Biochemist: The target is dynein axonemal light chain 1 from Bilateria, and the binder is a nanobody; residues are numbered straight along each chain.
Target sequence: MLYLNFILNNLCELWISYNLIEKLKGIHWMKNLKVLYMSNNLVKDWAEFARLADLPCLVDLVFVGNPLEDKHSAEGTWMAEASKQLPNLKKLDGTPLIKQEEDEGNEES
Starting nanobody: QVQLVESGGGLVQAGGSLRLSCVVSGSSISDNRVGWYRQAPGKQRELVAAIFANGRTRYVDSVKGRFTISKDNAKKTVYLQMNSLKPEDTADYFCNLRPDRPPFETVWGQGTQVTVSS

The two are predicted to dock like this:
């Protein structure tokens, strides 16, 4: 237990694409994780996706091919909604994200 | 080096049509996913359509029945035929090429502007 938590705390990159992951419980143990490639898994809920916000260093995420992404890309809202959930993220699915400062002020301007 | 160059954008009246082209150099398109994305000012870049190596296609719901993605492997070109254009289709349109294996490095084109006037 303690030894595994120490190893997970030191990971900076994790490549787990093409697996059968449905739940992200325990992801918070990876406090130094900067890059997460998890395309083509089975995550379908925003509640599970929101667990990625517990990762203080995460800046580069590949999530394409999960049911959640598939649904919201069909609606045309995937990048916008995912970036709101993960405001510190710099890149999503290979796409550089813009910060939403202009959008946050658009009604005030 | 893999490069993507979009063309075919412009100003068009609502109800009109445009055909975008994305020419890929330095790689084939037969074994790679190629996608079209669009970005309005101040908004994130969102998927419009994609064509996969096996020929399967994917569309955002708002363009289904109006837009068609296709490819010509010999010309290394991916097309987006845009019919029945609406003012809400106004955006910069970008193509990308994404490998389906690590390191999943995506290559982007420079974009082509589409403006649909009412």
């Amino acid at each position: 237990m303690l030894y595994l938590n120490f190893i997970l705390n030191n990971l900076c990159e994790l490549w787990i694409s093409y697996n059968l992951i449905e739940k992200l419980k325990g992801i918070h143990w990876m406090k130094n994780l900067k890059v997460l490639y998890m395309s083509n898994n089975l995550v379908k809920d925003w509640a599970e996706f929101a667990r990625l916000a517990d990762l203080p260093c995460l800046v580069d995420l590949v999530f394409v091919g999960n049911p959640l992404e598939d649904k919201h890309s069909a609606e045309g809202t995937w990048m916008a909604e995912a970036s709101k959930q993960l405001p510190n993220l710099k890149k999503l699915d290979g796409t550089p994200l813009i910060k939403q400062e202009e959008d946050e002020g658009n009604e005030e301007s | 080096q893999v490069q993507l160059v979009e063309s075919g954008g412009g100003l068009v009246q609502a109800g009109g049509s445009l055909r975008l082209s994305c020419v890929v150099s330095g790689s084939s398109i037969s074994d790679n996913r190629v996608g079209w994305y669009r970005q309005a000012p101040g908004k994130q870049r969102e998927l419009v359509a994609a064509i996969f190596a096996n020929g399967r296609t994917r569309y955002v719901d708002s363009v289904k029945g109006r837009f068609t993605i296709s490819k010509d492997n010999a010309k290394k070109t991916v097309y987006l035929q845009m019919n029945s254009l609406k003012p809400e289709d106004t955006a910069d349109y970008f193509c990308n090429l994404r490998p389906d294996r690590p390191p999943f490095e995506t290559v982007w084109g420079q974009g082509t502007q589409v403006t649909v006037s009412s």
Every structure and every verdict on binding here is computed from a modelled interface, not measured. The first mutant changes two residues of the nanobody's CDR3: Arg98 to Lys and Asp100 to Gly. In the starting design, Arg98's side chain hydrogen-bonds to the backbone of target Asp93 and packs against it, while Asp100 makes a backbone hydrogen bond to target Tyr18. What happens?

Structural biologist: Predicted binding is greatly reduced. The model finds no pose it trusts, so the new contacts can't be read. Lys98 keeps the positive charge, so charge alone is probably not enough here, but the two mutations can't be separated.

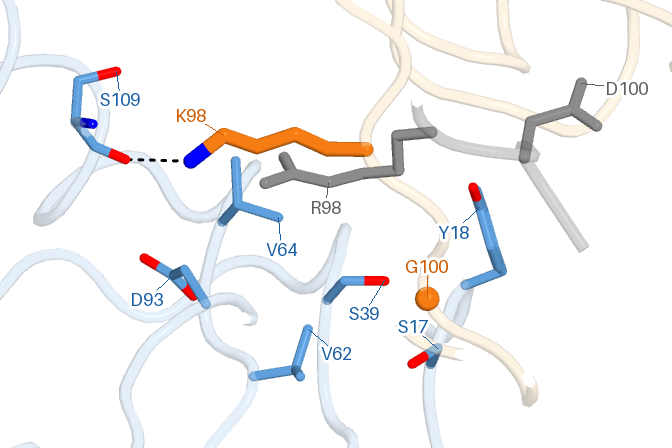
Close-up of Arg98 to Lys and Asp100 to Gly near target Tyr18, Val64 and Asp93, with the old side chain in gray, the new one in orange and the target's residues in blue. Each close-up shows one of several predicted models, with close polar atoms joined by dashes; the description keeps to bonds found in a majority of the models.

Biochemist: Back on the starting design, take Glu105 to Gln with Thr106 to Gln, late in CDR3. Glu105 has no lasting contact with the target, and Thr106 only brushes Asp93 and Gly94.

Structural biologist: This mutant also shows greatly reduced predicted binding, again without a dependable pose. The old contacts are too slight to explain so large a drop. Gln is bulkier than Thr, so crowding at position 106 is one possibility.

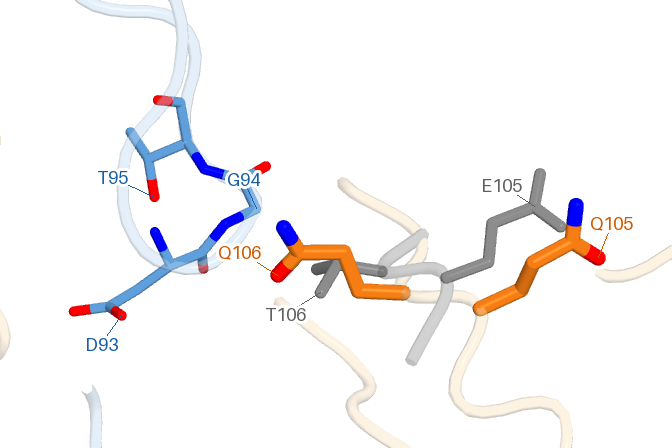
Close-up of Thr106 to Gln and Glu105 to Gln near target Asp93, Gly94 and Thr95, with the mutant laid onto the earlier design's pose.

Biochemist: Now Arg98 to Leu with Pro99 to Tyr. Arg98 holds Asp93 as before; Pro99, beside it in CDR3, has no steady partner on the target.

Structural biologist: Predicted binding is reduced, though less drastically than in the first two mutants. No reliable pose emerges. Leu can't form the hydrogen bond that Arg98 gives to Asp93's backbone, which may be part of the cost; Tyr99's share is unknown.

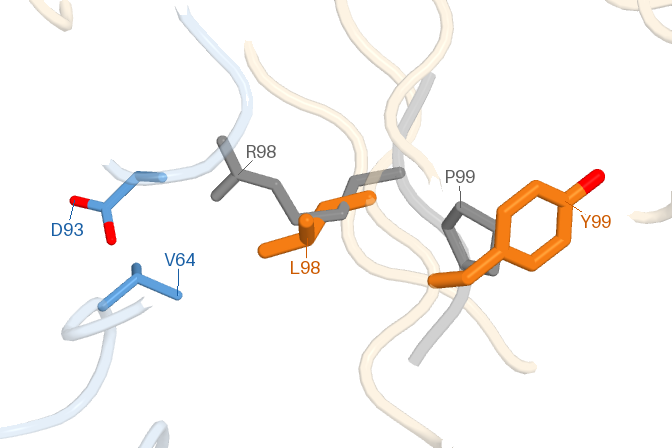
Close-up of Arg98 to Leu and Pro99 to Tyr near target Val64 and Asp93.

Biochemist: What about Pro103 to Gly and Phe104 to Leu, near the middle of CDR3? Pro103 lightly touches Trp15 and Tyr37 of the target, and Phe104 packs against Tyr37.

Structural biologist: Predicted binding is greatly reduced, and the placement can't be trusted. Leu is greasy but lacks Phe's aromatic ring, so weaker packing against Tyr37 is a plausible cause. Gly103 also gives up side-chain bulk, and the pair can't be untangled.

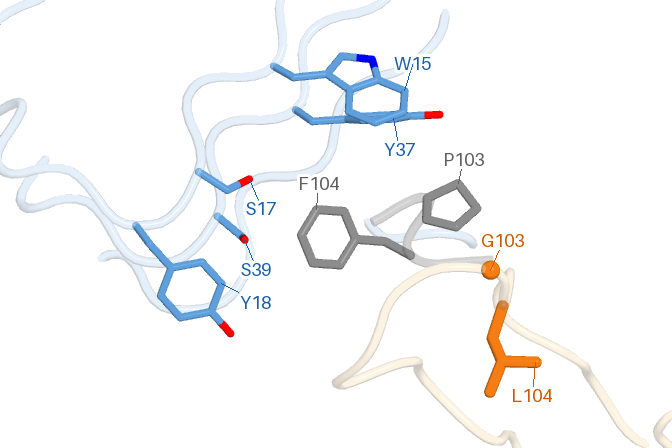
Close-up of Phe104 to Leu and Pro103 to Gly near target Trp15, Tyr18 and Tyr37, with the mutant laid onto the earlier design's pose.

Biochemist: The next pair is conservative: Asp100 to Glu and Thr106 to Ser. Asp100 has its backbone hydrogen bond to Tyr18, and Thr106 grazes Asp93 and Gly94.

Structural biologist: Small as the mutations look, predicted binding is greatly reduced, with no pose worth reading. Glu keeps the charge but is longer, and Ser loses a methyl group. Either could disturb a tight fit; the contacts don't say which.

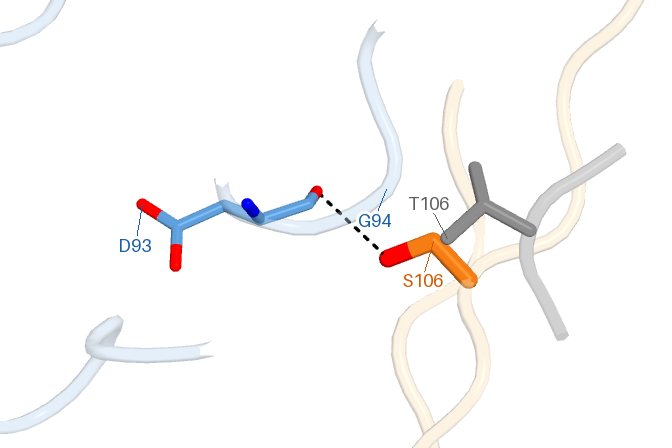
Close-up of Thr106 to Ser near target Asp93 and Gly94.

Biochemist: Arg98 to Leu returns, this time with Phe104 to Thr. The old residues hold Asp93 and Tyr37 respectively.

Structural biologist: Predicted binding is reduced, but this time the pose is readable. Leu98 still packs on Asp93 without the hydrogen bond, and Thr104 reaches Tyr37 and Val62. The nanobody shifts: its Arg33 and Phe52 gain packing on Val64, and Phe52 on Gly65 too. In exchange, framework Gln44 loses Met79 and its hydrogen bond to Ile98's backbone, and Glu46 loses Gly76. The new contacts apparently don't repay those framework losses.

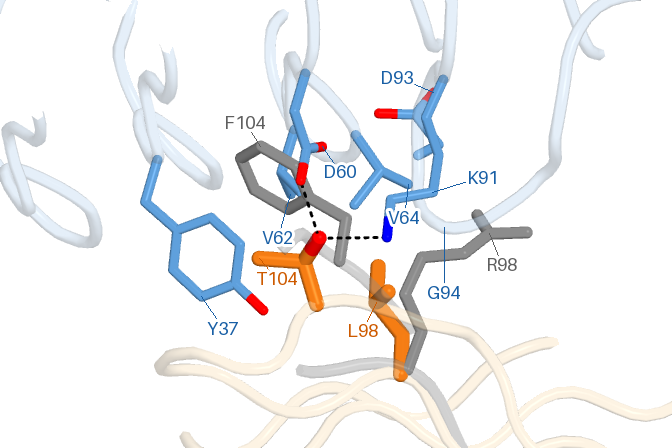
Close-up of Phe104 to Thr and Arg98 to Leu near target Tyr37, Val62, Val64 and Asp93, with the old binder laid onto the new pose.

Biochemist: Next, Arg58 to Leu in CDR2 and Pro103 to Asp in CDR3. Arg58 forms salt bridges with target Glu69 and Asp70; Pro103 lightly touches Trp15 and Tyr37.

Structural biologist: Predicted binding is greatly reduced and the pose is unreliable. Leu can't form a salt bridge with those acids, and Asp puts a charge beside two aromatic residues. Both probably hurt, in unknown proportion.

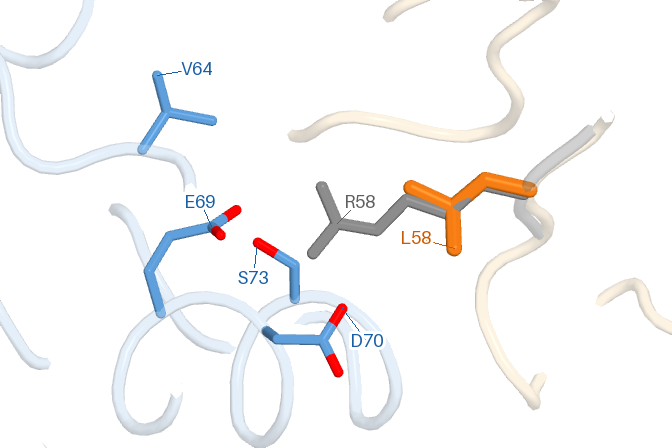
Close-up of Arg58 to Leu near target Glu69, Asp70 and Ser73, with the mutant laid onto the earlier design's pose.

Biochemist: Still from the starting design, try Arg98 to Met with Pro103 to Val. That again gives up Arg98's hydrogen bond to Asp93's backbone, and Pro103's light touch on Trp15 and Tyr37.

Structural biologist: Predicted binding is improved, so both mutations are kept and this mutant becomes the incumbent. Met98 packs on Val64, and Val103 packs on Trp15. Phe104 adds Asp93 and Gly94 to its contacts, while Pro102 lets go of Trp15. Nonpolar side chains probably suit Val64 and Trp15 better, though the pair shares the credit.

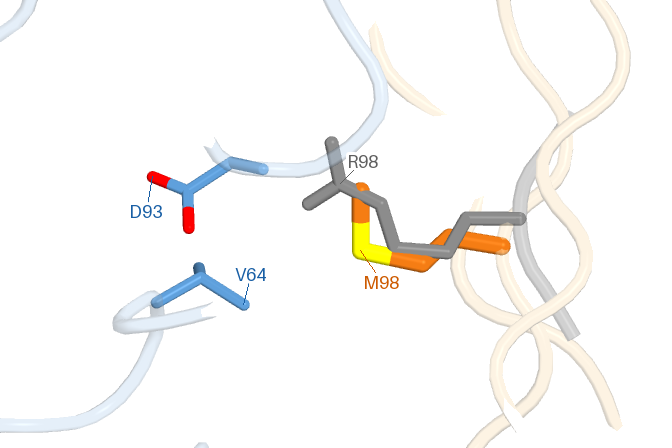
Close-up of Arg98 to Met near target Val64 and Asp93.

Biochemist: On that incumbent, consider Pro102 to Phe and Phe104 to Tyr. Pro102 skims Ser17, Tyr18 and Tyr37, whereas Phe104 packs on Tyr37, Val62, Asp93 and Gly94.

Structural biologist: Predicted binding is unchanged, and the incumbent stays. Phe102 finds no steady contact. Tyr104 packs on Trp15 and Tyr37, and Val103 trades Trp15 for Val62 and Val64. Tyr keeps the aromatic ring, which may be why this swap is tolerated.

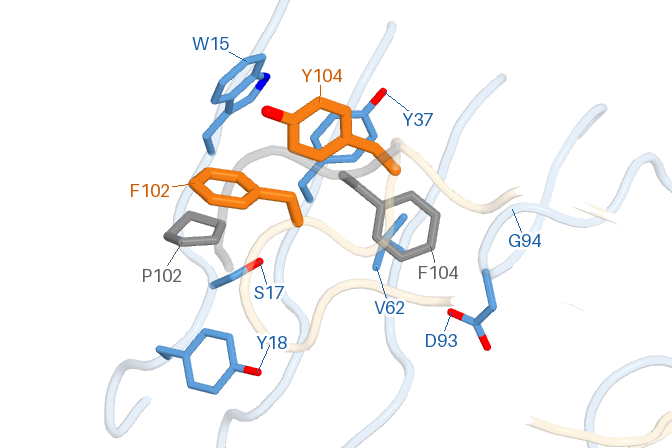
Close-up of Phe104 to Tyr and Pro102 to Phe near target Trp15, Tyr37, Val62 and Asp93.

Biochemist: How about Tyr59 to Phe in CDR2 with Asp100 to Leu in CDR3? Tyr59 only grazes target Ala74, and in the incumbent Asp100 only grazes Tyr18.

Structural biologist: Predicted binding is unchanged again, so neither mutation is carried forward. Phe59 still grazes Ala74. Leu100 makes a backbone hydrogen bond to Tyr18, and Met98 adds packing on Asp93. Since Phe differs from Tyr only by a hydroxyl, that group is probably not essential at position 59.

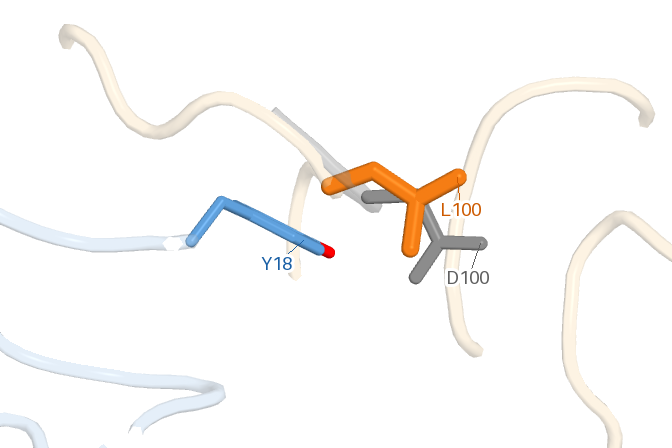
Close-up of Asp100 to Leu near target Tyr18.

Biochemist: Then Asn32 to Asp in CDR1, plus Thr106 to Arg. Asn32 has no steady contact with the target; Thr106 now packs on Gly94.

Structural biologist: Predicted binding is greatly reduced, and the pose can't be relied on. Arg is far larger than Thr and charged, so it may not fit beside Gly94. Asn32's lack of contacts offers no explanation for its part.

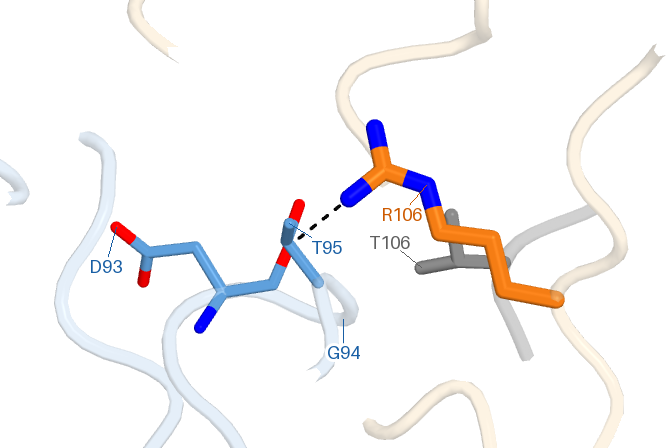
Close-up of Thr106 to Arg near target Asp93, Gly94 and Thr95.

Biochemist: Arg33 to Lys in CDR1 and Tyr59 to Leu come next. Arg33 slightly touches Val64, and Tyr59 slightly touches Ala74.

Structural biologist: That mutant has greatly reduced predicted binding and no trustworthy pose. Lys preserves the charge, while Leu removes an aromatic ring, so the loss at 59 may matter more. Such faint contacts can't settle it.

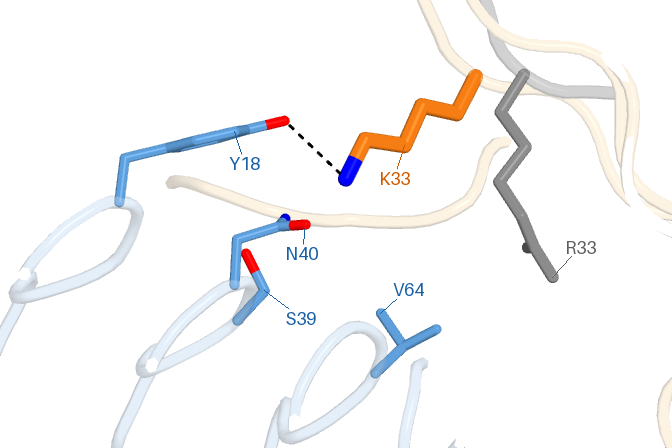
Close-up of Arg33 to Lys near target Tyr18, Ser39, Asn40 and Val64.

Biochemist: Asp100 to Tyr with Thr106 to Asn: the first residue grazes Tyr18, the second packs on Gly94.

Structural biologist: Predicted binding is reduced. Asn106 keeps Gly94 and even gains a side-chain hydrogen bond to Asp93's backbone, while Tyr100 still only grazes Tyr18. But Phe104 loses Val62, Asp93 and Gly94. One extra polar contact probably doesn't make up for that lost packing.

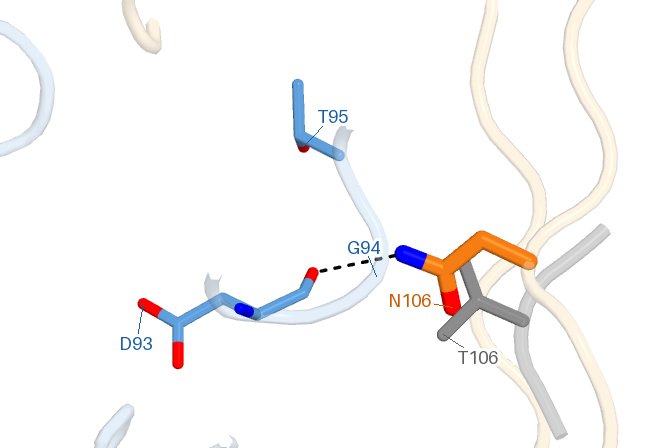
Close-up of Thr106 to Asn near target Asp93, Gly94 and Thr95.

Biochemist: Does Met98 to Leu with Thr106 to Arg fare differently? Met98 packs on Val64 and Thr106 on Gly94.

Structural biologist: Predicted binding is reduced here too. Arg106 packs on Gly94 and hydrogen-bonds to Asp93's backbone, but Leu98 has no steady contact. Arg58 gains a hydrogen bond to Asp70's backbone, Val60 packs on Gly76, and Pro99 on Val64. Phe104 again loses Val62, Asp93 and Gly94, a likely reason the gains don't pay.

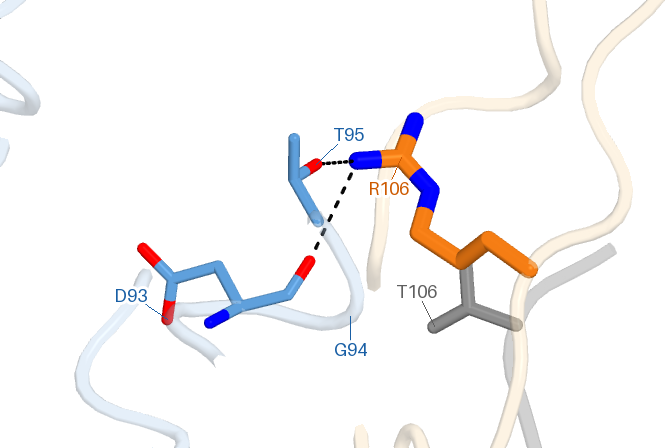
Close-up of Thr106 to Arg near target Asp93, Gly94 and Thr95.

Biochemist: Next, Asp100 to Ser and Pro102 to Trp. Asp100 grazes Tyr18; Pro102 lightly touches Ser17, Tyr18 and Tyr37.

Structural biologist: Predicted binding is greatly reduced, with no dependable pose. Trp is much bulkier than Pro and may crowd the loop, while Ser drops Asp's charge. The model doesn't separate the two effects.

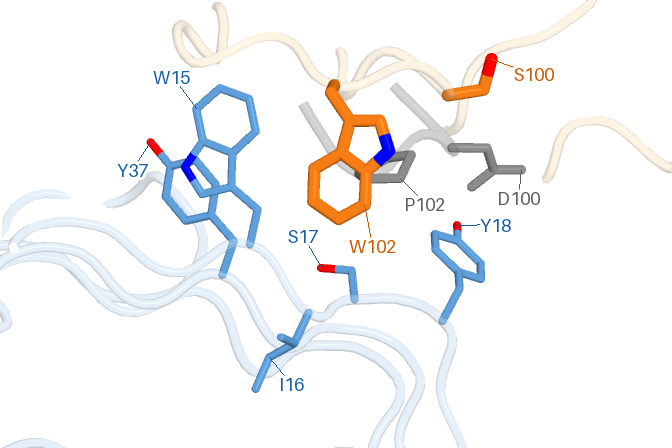
Close-up of Pro102 to Trp and Asp100 to Ser near target Trp15, Ser17, Tyr18 and Tyr37, with the mutant laid onto the earlier design's pose.

Biochemist: Consider Pro99 to Tyr with Pro102 to Lys. Pro99 has no steady contact, and Pro102 has the same light touches as before.

Structural biologist: Predicted binding is greatly improved, and this mutant, carrying both mutations on top of Met98 and Val103, is the new incumbent. Tyr99 still has no steady contact, and Lys102 merely grazes Trp15. The visible gain is at unchanged Asp100, which now packs on Tyr18 and hydrogen-bonds to Ser39 and Asn40. The new side chains may help the loop present Asp100, but their own contacts don't explain the size of the gain.

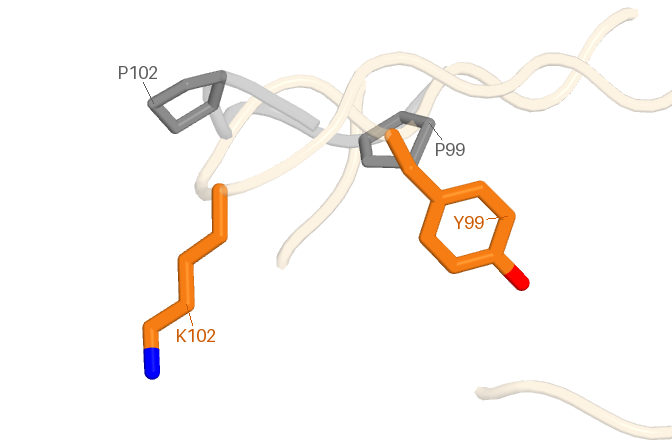
Close-up of Pro102 to Lys and Pro99 to Tyr, with the old binder laid onto the new pose and no target residue close enough to be drawn.

Biochemist: From this incumbent, take Tyr59 to Met and Met98 to Arg. Tyr59 grazes Ala74, and Met98 packs on Val64.

Structural biologist: Predicted binding is greatly reduced. Arg98 still packs on Val64, but Met59 has no steady contact. Glu46 loses its hydrogen bond to Trp78's backbone, and Phe104 loses Gly94. A charged group is probably a poorer partner than Met for nonpolar Val64, though Met59 may share the blame.

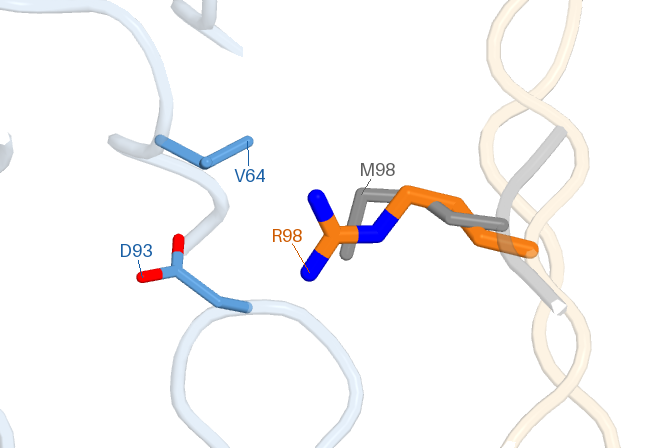
Close-up of Met98 to Arg near target Val64 and Asp93.

Biochemist: And Tyr59 to Trp with Asp100 to Tyr? Tyr59 grazes Ala74, while Asp100 now has its backbone hydrogen bond to Tyr18, packing on Tyr18, and hydrogen bonds to Ser39 and Asn40.

Structural biologist: Predicted binding is greatly reduced, and no pose can be trusted. Tyr is larger than Asp and uncharged, so it probably can't replace Asp100's polar contacts. Trp59's effect remains unresolved.

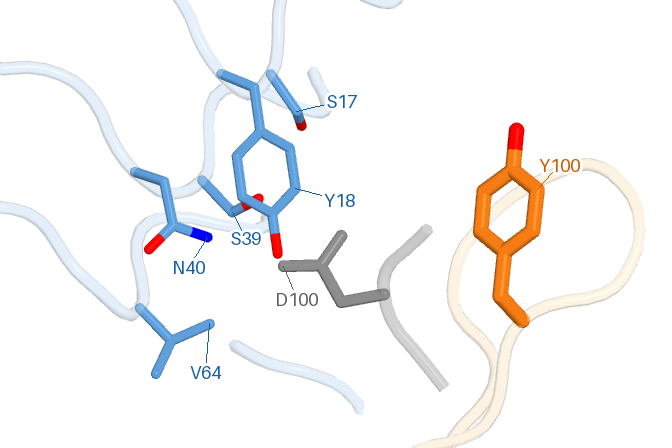
Close-up of Asp100 to Tyr near target Tyr18, Ser39 and Asn40, with the mutant laid onto the earlier design's pose.

Biochemist: Arg33 to His with Tyr59 to Leu: the old residues lightly touch Val64 and Ala74.

Structural biologist: Predicted binding is greatly reduced, once more without a reliable pose. Leu59 lacks Tyr's aromatic ring, as it did alongside Lys33, but position 33 changes both times, so the cause stays open.

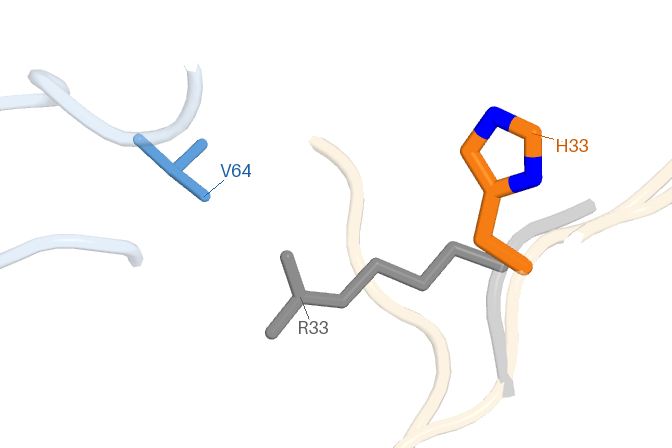
Close-up of Arg33 to His near target Val64, with the mutant laid onto the earlier design's pose.

Biochemist: Which design stands at the end?

Structural biologist: The incumbent with Met98, Tyr99, Lys102 and Val103 is the overall best, with predicted binding greatly improved over the starting design.
Final nanobody: QVQLVESGGGLVQAGGSLRLSCVVSGSSISDNRVGWYRQAPGKQRELVAAIFANGRTRYVDSVKGRFTISKDNAKKTVYLQMNSLKPEDTADYFCNLMYDRKVFETVWGQGTQVTVSS

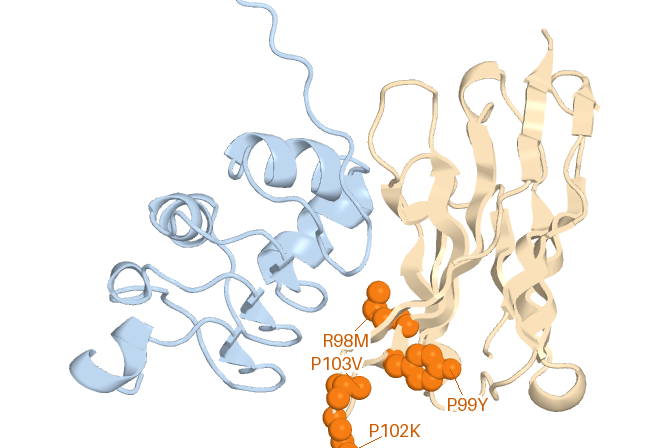
The whole final complex, with the target in pale blue, the nanobody in pale orange and the side chains that differ from the start as orange spheres.

Biochemist: So what does this target want from a binder?

Structural biologist: The predictions favor a nonpolar CDR3 centre. Position 104 wants an aromatic ring against Tyr37: Tyr holds level, while Leu and Thr come with losses. Met98 suits Val64 in the best designs, and every mutant with Leu there does worse. Val103 suits Trp15; Gly and Asp accompany large losses.

Around that centre, polarity has its place. Asp100 serves Tyr18, Ser39 and Asn40 in the final design. Gly, Glu, Ser and Tyr all accompany losses there, though Leu was neutral in the earlier incumbent. Thr106 is best left alone beside Gly94, since Gln, Ser, Asn and Arg all come with reduced predicted binding. Arg58 faces acidic Asp70, so a positive charge makes sense. At 59, Phe is tolerated, but Leu, Met and Trp appear only in much weaker mutants.

The framework carries much of the modelled interface too: Gln44 and Glu46 along Met79 and Ala80, Asp61 at Ala74, and Arg45 and Trp108 at Thr95. None of these is mutated here, so keeping them is a cautious choice, not a tested one.

Things to avoid are a charge at 103, bulk at 106 and trading Phe104's packing for one new hydrogen bond. Tyr99 with Lys102 is worth keeping as a pair: Tyr99 beside Leu98 does worse, and Phe or Trp at 102 brings no gain. Nearly all these mutations came in pairs, so each single-residue lesson remains an inference.